Designing an antibody against the chi subunit of DNA polymerase III

A tryptophan on a helix is the landmark of this site on the chi subunit of DNA polymerase III from Gammaproteobacteria. Acidic residues lie on the same helix, and proline-rich loops follow it. The binder was an antibody Fv, made of heavy chain (HC) and light chain (LC) variable domains. Nothing here was measured: the structures were predicted, and every effect on binding was judged from how a computer model rated the interface.

The target sequence was: MAQTTFYHLDNNDERATTVIDKACQLAGELYQQGQRVFIATMDAKTSEAIDELMWQQPPAKFIPHNLQGEGPHYGAPIEIGHQPPQGRRHVLINLCHPLPPFAVNFSQIIDFIPSESEQKQQARERFHQCRVLNLAPQLHQD

The starting antibody was: VH: EVQLVESGGGLVQPGGSLRLSCAASGFDARRSISHWVRQAPGKGLEWVASIIMSSGSTYYADSVKGRFTISADTSKNTAYLQMNSLRAEDTAVYYCARFDRRTYRTYWGQGTLVTVSS VL: DIQMTQSPSSLSASVGDRVTITCRASQSIYINLAWYQQKPGKAPKLLIYSADYLESGVPSRFSGSRSGTDFTLTISSLQPEDFATYYCQQYVPNTLTFGQGTKVEIK

Backbone model:
Amino acid sequence: MAQTTFYHLDNNDERATTVIDKACQLAGELYQQGQRVFIATMDAKTSEAIDELMWQQPPAKFIPHNLQGEGPHYGAPIEIGHQPPQGRRHVLINLCHPLPPFAVNFSQIIDFIPSESEQKQQARERFHQCRVLNLAPQLHQD
Amino acid sequence: EVQLVESGGGLVQPGGSLRLSCAASGFDARRSISHWVRQAPGKGLEWVASIIMSSGSTYYADSVKGRFTISADTSKNTAYLQMNSLRAEDTAVYYCARFDRRTYRTYWGQGTLVTVSS
Amino acid sequence: DIQMTQSPSSLSASVGDRVTITCRASQSIYINLAWYQQKPGKAPKLLIYSADYLESGVPSRFSGSRSGTDFTLTISSLQPEDFATYYCQQYVPNTLTFGQGTKVEIK
Repeated sequence: MAQTTFYHLDNNDERATTVIDKACQLAGELYQQGQRVFIATMDAKTSEAIDELMWQQPPAKFIPHNLQGEGPHYGAPIEIGHQPPQGRRHVLINLCHPLPPFAVNFSQIIDFIPSESEQKQQARERFHQCRVLNLAPQLHQD
Repeated sequence: EVQLVESGGGLVQPGGSLRLSCAASGFDARRSISHWVRQAPGKGLEWVASIIMSSGSTYYADSVKGRFTISADTSKNTAYLQMNSLRAEDTAVYYCARFDRRTYRTYWGQGTLVTVSS
Repeated sequence: DIQMTQSPSSLSASVGDRVTITCRASQSIYINLAWYQQKPGKAPKLLIYSADYLESGVPSRFSGSRSGTDFTLTISSLQPEDFATYYCQQYVPNTLTFGQGTKVEIK
């Protein structure tokens, strides 16, 4: 039974880089919990930006990761890509709109509600899509 | 084929300078990380410096910080180590190594000897 | 910085012996650990990467394992060509650190 959590980005009004920062933070927390994560992006440019950000972290905050199609044998705990994932992972961090069809294959889904009005409306549409697909969407409570 | 060729080693007096080069082939330069690793006679391997080839971000061991500078020319797939204010304890074989971000593998050169003595 | 504590610093063994070398990382490095063999006058040779994945062309008598931050290199039956110094190395990307090495000598 899947669980889906939508995070408000209340301190970040408009920028994709804000969503990227939160996605990396949550990926790091999930890694520390022993989880394997797929970060789904819309395009190669966004995937590469996340990859570069994670490579530049100081050693104490390093998050083992690879771009889809790269990495060590059996892959790093965090995989980033813009194509349907091939391996089995329990957690999806979704940066796509609309919700990708492969989201139904994950037991935990993380999504975001940006402050910008168009992106917020898109997040409402994804929330509805999650209900239709029985992915049990909820808002994150601080 | 992967190749790493170090050059620029030699004999130098304390306080002197040397510049090492590591020419590489068989890598996508922008998808790799260059490292310098040294080994003093009879001692173990010691990491010296790294540069992320895509961003130019650099990292140094405390023992060389402020004296050594790593740099790169991605168009030539080459990394450099500028060594200033050399000390006797810097005497070592200096290896370049290249980490391939695509495969998570590190490849090594054959090393170049740096001797710092008066 | 990440510290790698390797033990023992040396050992004596005979051909055919099972040899075990350990490294402990000062913090989590996941599977980002490699094992190298080095013979005098030669560059280090990669044996194992990603903690337990054997490099191509390396004999199957070499194996690696991981338990949390503890990593082990095992040589199941030591051969004459295996007398060398062995290093563990973490490769979390913006720094590298090595264990101090283990010299495996003929008994």

Numbering runs sequentially along each chain, without an antibody numbering scheme. Residues marked HC or LC belong to the antibody, and all others to the target.

In the starting model, the tryptophan, Trp55, was surrounded by HC Ile33, HC Phe99, HC Arg101, HC Tyr104 and LC Pro93. HC Arg31 formed salt bridges with Asp51 and Glu70, and HC Arg101 with Asp51 and Glu52. The light chain lay across Pro59, Phe62, Pro64 and the loop running from His73 to Pro77.

The first variant changed HC tyrosine 59 to threonine and HC phenylalanine 99 to tyrosine, and it came out behind the starting design in the prediction. HC Tyr59, in CDR-H2, had only grazed Gln56, and threonine made no lasting contact. In CDR-H3, HC Tyr99 packed on Trp55 as phenylalanine had. Its added hydroxyl may have been costly to bury, but the contacts offered no clear explanation.

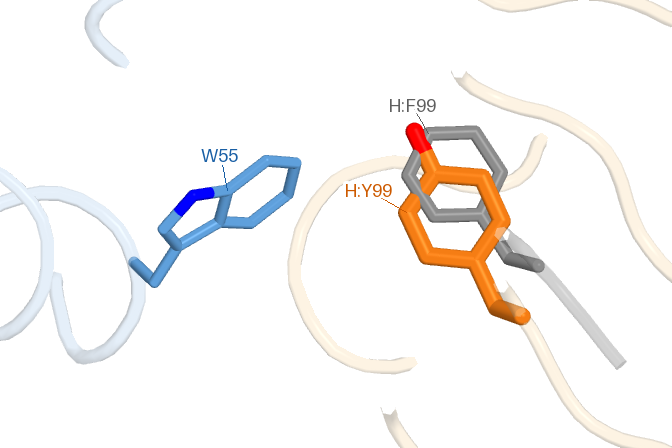
HC phenylalanine 99 to tyrosine beside Trp55, with the old side chain in gray, the new one in orange and the target in blue. The close-ups each come from a single predicted structure, whose polar contacts are dashed; a bond that most other predictions lack is treated as absent in the text.

Mutating LC tyrosine 30 to tryptophan, LC asparagine 32 to methionine and LC proline 93 to methionine was predicted to be harmless. In CDR-L1, LC Tyr30 had hydrogen-bonded to Arg36 and rested on Pro64, Ala76 and Pro77. Tryptophan gave up that bond but spread onto Phe62, Pro72 and Gly75. LC Met32 packed on Phe62, and LC Met93, in CDR-L3, added Gln57 to proline's contacts with Trp55 and Phe62. The broader packing brought no net advantage, so the starting design was kept.

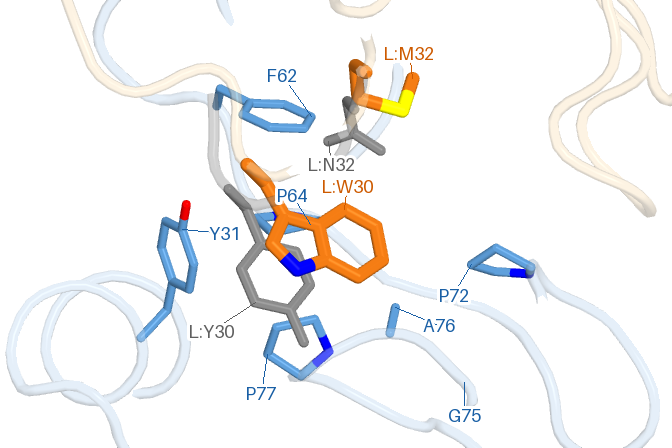
LC tyrosine 30 to tryptophan and LC asparagine 32 to methionine, with Phe62, Pro64, Pro72 and Pro77.

The prediction put HC tyrosine 104 to leucine, paired with LC tyrosine 30 to phenylalanine, behind the starting design. HC Leu104, in CDR-H3, still met Trp55 and Pro72 but lost tyrosine's contact with Gly71 and its hydrogen bond to the His65 backbone. LC Phe30 kept its packing but had no hydroxyl for Arg36. Since the tryptophan variant had managed without the Arg36 bond, the heavy chain mutation was the likelier cause.

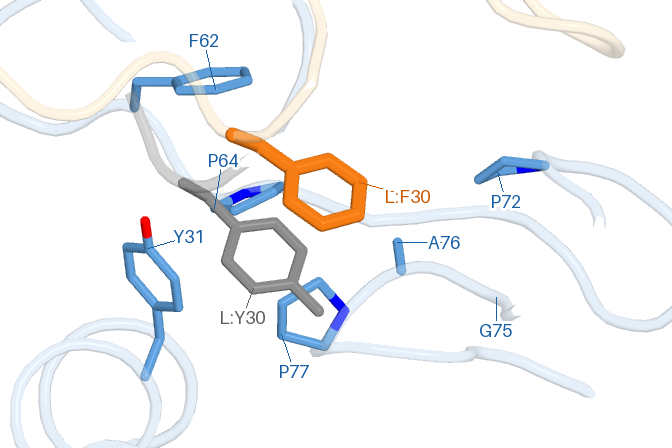
LC tyrosine 30 to phenylalanine, with Pro64, Pro72, Ala76 and Pro77.

Changing LC tyrosine 53 to glycine and LC proline 93 to valine left the prediction about level. Glycine removed the CDR-L2 contact with His73. LC Val93 lay against Pro59 instead of Trp55 and Phe62, while LC Tyr30 picked up Phe62. Neither original side chain seemed indispensable, but the starting design stayed in place.

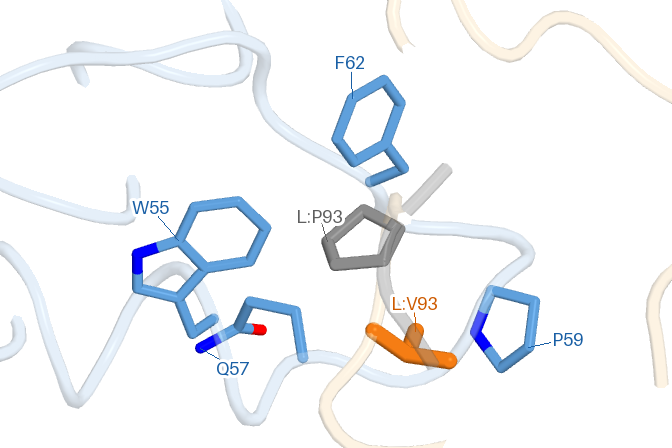
LC proline 93 to valine, with Trp55, Pro59 and Phe62.

Next came HC isoleucine 33 to tyrosine with HC isoleucine 52 to leucine, and this variant came out ahead in the prediction. In CDR-H1, packing on Trp55 gave way to a hydrogen bond from HC Tyr33 to that residue's backbone. In CDR-H2, HC Leu52 packed on Gln56 as isoleucine had, though its different branching may have fitted better. Either could have been responsible, and both were carried forward in the best design so far.

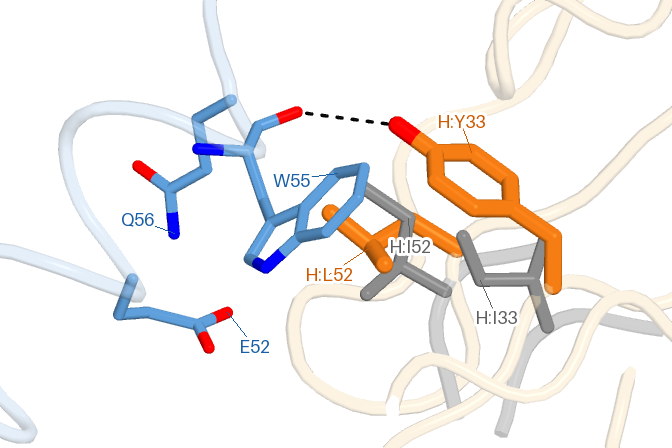
HC isoleucine 52 to leucine and HC isoleucine 33 to tyrosine, with Glu52, Trp55 and Gln56.

Together, HC tyrosine 33 to phenylalanine and HC tyrosine 104 to asparagine were predicted to be very harmful. HC Phe33 exchanged the backbone hydrogen bond for packing on Trp55, much as the original isoleucine had packed. HC Asn104 reached only Pro72, letting go of Trp55 and Gly71. A short polar side chain was probably a poor substitute for a ring spanning the tryptophan and the neighboring loop.

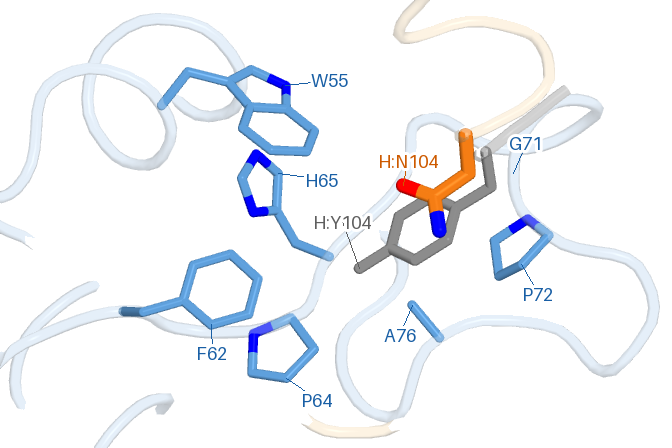
HC tyrosine 104 to asparagine, with Trp55, Gly71 and Pro72.

A variant combining HC tyrosine 33 to isoleucine, HC methionine 53 to leucine and LC tyrosine 30 to glycine drew level with the best design so far in the prediction. HC Ile33 packed on Trp55 again, and HC position 53 made no lasting contact in either form. LC Gly30 lost the ring's packing on Pro64, Ala76 and Pro77, but its backbone hydrogen-bonded to Tyr31, and LC Asn32 reached Pro64. These gains may have offset the losses, which included the bond from LC Ser28 to Tyr31. The variant was not adopted.

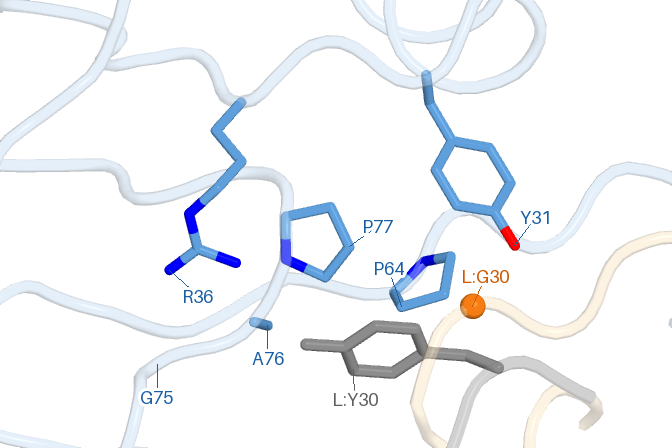
LC tyrosine 30 to glycine, with Tyr31, Pro64, Ala76 and Pro77.

With HC leucine 52 to tyrosine and LC tyrosine 30 to arginine, the design fell far behind in the prediction. HC Tyr52 kept Gln56 and added packing and a hydrogen bond with Glu52. LC Arg30, however, left Pro64, Ala76 and Pro77 for Tyr31, and LC Ser28 and LC Ile31 lost their holds on Tyr31 and Pro72. A positive charge may have been unwelcome on a nonpolar patch near Arg36, although the bulkier HC residue could also have contributed.

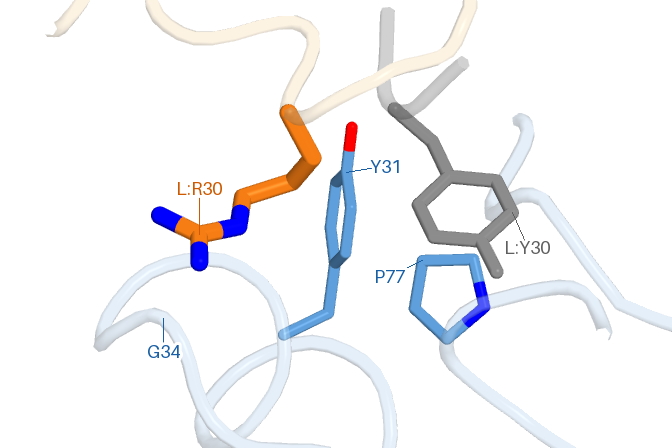
LC tyrosine 30 to arginine, with Tyr31, Gly34 and Pro77, and the old binder laid onto the new pose.

LC isoleucine 31 to phenylalanine, LC asparagine 32 to alanine and LC asparagine 94 to proline were jointly predicted to be harmless. LC Phe31 extended from Pro72 to Ala76 and Pro77, while LC Ala32 lost a faint touch on Phe62. In CDR-L3, LC Pro94 stayed on Pro59 but could not donate asparagine's hydrogen bond to the Gln57 backbone. LC Tyr30 also let go of Pro64 and Gly75. Gains and losses apparently balanced, and nothing was carried forward.

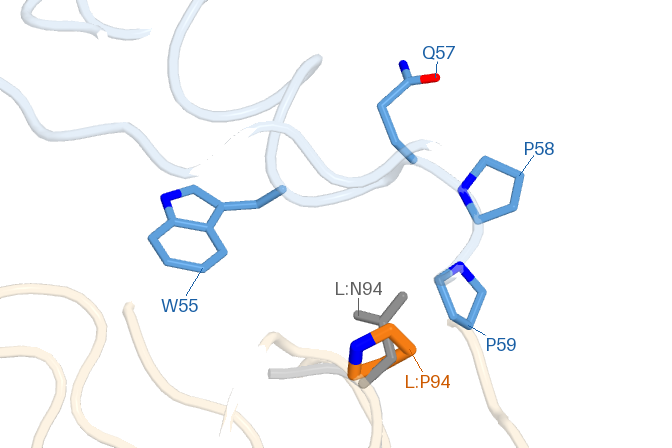
LC asparagine 94 to proline, with Gln57, Pro58 and Pro59.

The pairing of LC tyrosine 30 to histidine with LC asparagine 94 to tyrosine was predicted to be harmful. LC His30 abandoned the proline patch and merely brushed Tyr31, which lost its bond to LC Ser28. LC Tyr94 kept Pro59 and hydrogen-bonded to the backbone of Trp55 instead of Gln57. The CDR-L1 losses looked the likelier cause, though glycine had shown that losing the ring's packing was not always costly.

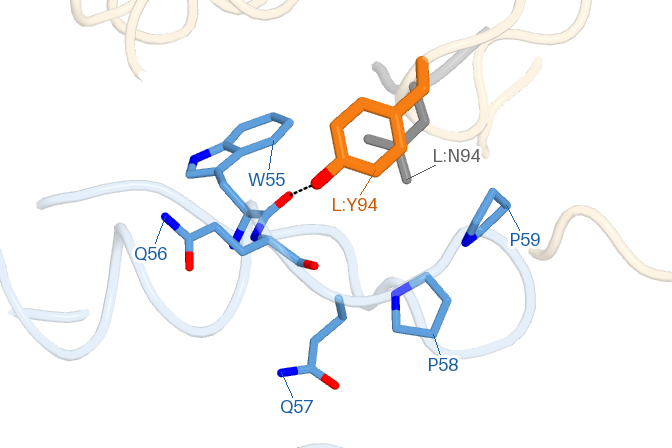
LC asparagine 94 to tyrosine, with Trp55, Gln57 and Pro59.

Another variant carried HC tyrosine 104 to phenylalanine, LC tyrosine 30 to lysine and LC serine 50 to isoleucine, and it came out far behind in the prediction. HC Phe104 lost Gly71 but packed widely, on Trp55, Pro64, His65, Pro72 and Ala76. LC Ile50, in CDR-L2, settled on Pro72, which serine had only skimmed. LC Lys30 turned from the proline patch to Tyr31 and Gln32, and its neighbors lost the same contacts as with arginine. The resemblance suggested a shared problem with positive charge, without clearing the other mutations.

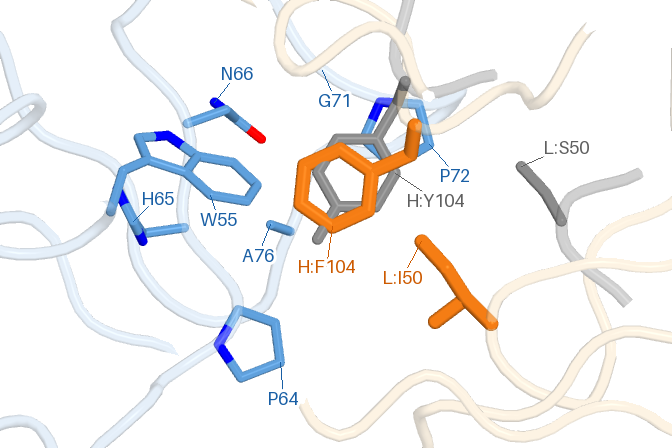
HC tyrosine 104 to phenylalanine and LC serine 50 to isoleucine, with Trp55, Pro64, His65 and Pro72.

HC tyrosine 33 to isoleucine, this time with LC asparagine 94 to histidine, was predicted to be helpful. HC Ile33 traded the backbone bond for packing on Trp55. LC His94 hydrogen-bonded to the backbones of both Trp55 and Gln57 and packed on Phe62, as suits a ring that is both polar and flat. Elsewhere, HC Tyr59 reached Pro59 and LC Tyr30 regained Arg36. Histidine may have taken over the backbone bonding from HC Tyr33. This became the best design so far, leaving HC Leu52 and LC His94 as the differences from the start.

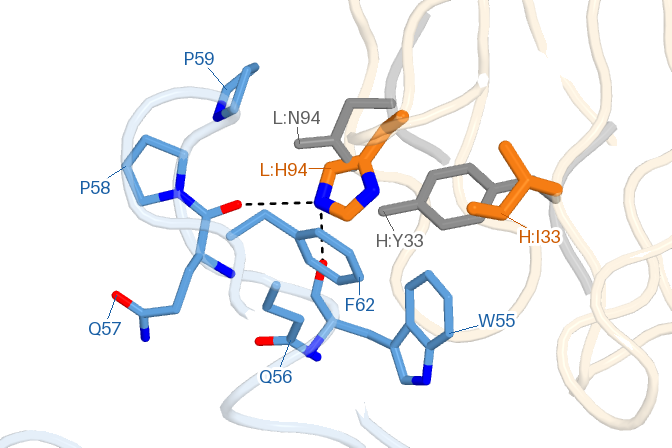
LC asparagine 94 to histidine and HC tyrosine 33 to isoleucine, with Trp55, Gln57, Pro59 and Phe62.

Mutating LC asparagine 32 to leucine, LC valine 92 to isoleucine and LC threonine 95 to isoleucine moved the design ahead in the prediction. LC Leu32 turned a glancing contact with Pro64 into packing. In CDR-L3, LC Ile92 kept Phe62, and LC Ile95 reached Pro59, where threonine had made no lasting contact. LC Ile31 shifted from Pro72 to Tyr74, which also gained a hydrogen bond from LC Asp52, while LC His94 lost its bond to Gln57. The larger aliphatic side chains plausibly covered this nonpolar surface better, and all three entered the best design so far.

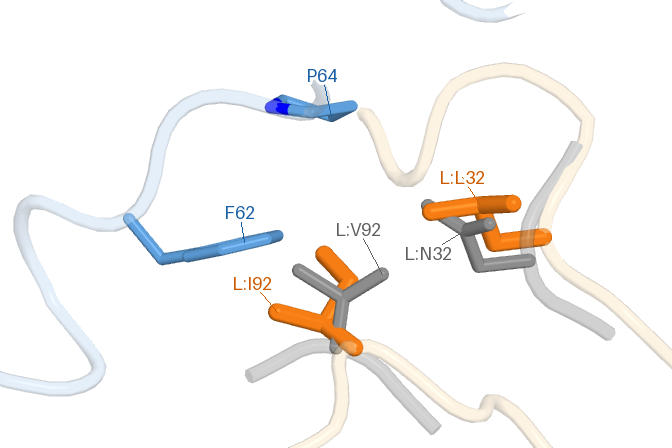
LC valine 92 to isoleucine and LC asparagine 32 to leucine, with Phe62 and Pro64.

For LC serine 50 to arginine with LC proline 93 to valine, the predicted effect was very harmful. LC Ser50 had by now been hydrogen-bonding to the His73 backbone and lying against Tyr74, whereas arginine met only Pro72. LC Ile31 lost Tyr74, as did the hydrogen bond from LC Asp52. LC Val93 kept Phe62 but lost Trp55. Valine had been tolerated in an earlier background, so the long arginine was the stronger suspect, perhaps because it displaced the loop.

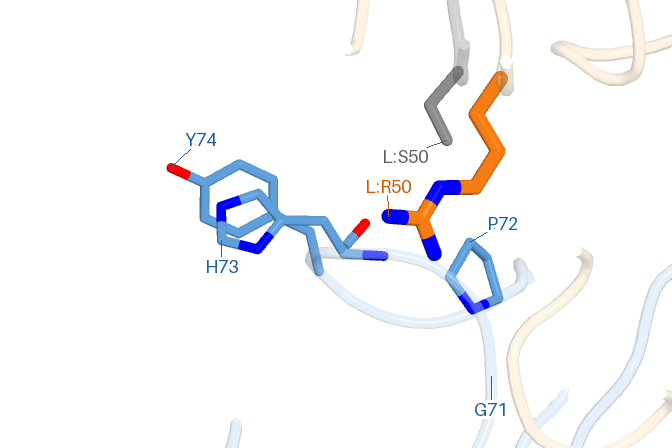
LC serine 50 to arginine, with Pro72, His73 and Tyr74.

Changing LC isoleucine 31 to phenylalanine and LC histidine 94 to phenylalanine made little predicted difference. LC Phe31 packed on Tyr74 as isoleucine had. LC Phe94 kept Trp55 and Pro59 but lost Phe62 and the backbone hydrogen bond, while LC Ile92 gained Pro64. Ring packing may therefore have been enough at LC position 94. The variant was not adopted.

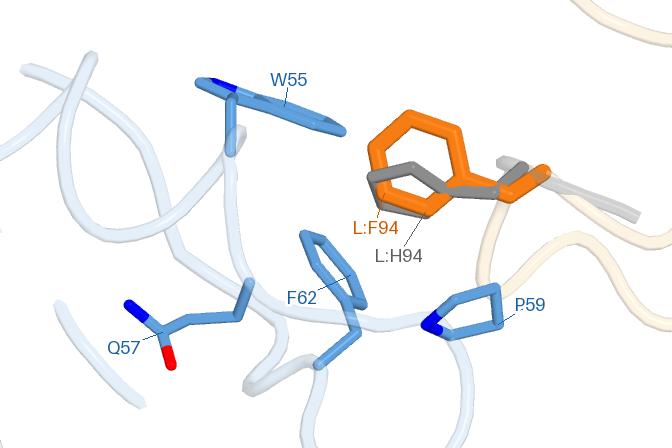
LC histidine 94 to phenylalanine, with Trp55, Pro59 and Phe62.

The best design overall carried HC Leu52, LC Leu32, LC Ile92, LC His94 and LC Ile95. It came out far ahead of the start in the prediction, with a confidently modelled interface.

Its sequence was: VH: EVQLVESGGGLVQPGGSLRLSCAASGFDARRSISHWVRQAPGKGLEWVASILMSSGSTYYADSVKGRFTISADTSKNTAYLQMNSLRAEDTAVYYCARFDRRTYRTYWGQGTLVTVSS VL: DIQMTQSPSSLSASVGDRVTITCRASQSIYILLAWYQQKPGKAPKLLIYSADYLESGVPSRFSGSRSGTDFTLTISSLQPEDFATYYCQQYIPHILTFGQGTKVEIK

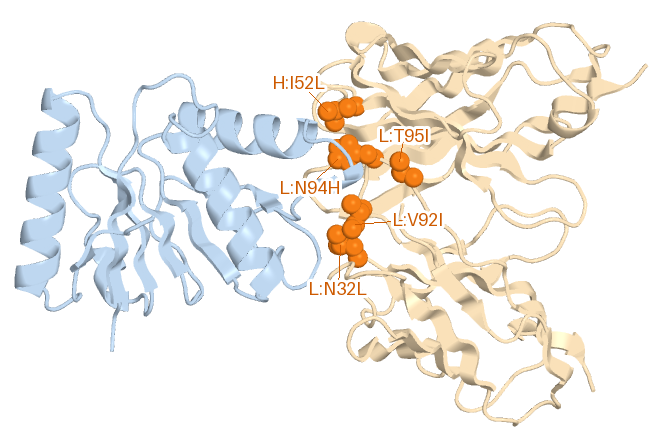
The final complex, with the target in pale blue, the antibody in pale orange and the side chains that differ from the start as orange spheres.

Because mutations always came in groups, the lessons for single positions are inferences. The predictions favor enclosing Trp55 with nonpolar and ring side chains: HC Ile33, HC Leu52, HC Phe99, HC Tyr104, LC Pro93 and histidine or phenylalanine at LC position 94. HC Arg31 and HC Arg101 complement the acidic Asp51, Glu52 and Glu70, though neither was varied. Pro59, Phe62 and Pro64 appear to want aliphatic cover from LC positions 95, 92 and 32, respectively, and the loop at His73 and Tyr74 suits a small serine at LC position 50. The predictions argue against replacing HC Tyr104, enlarging LC Ser50, or putting arginine, lysine or histidine at LC position 30, where tyrosine served and tryptophan and glycine were tolerated.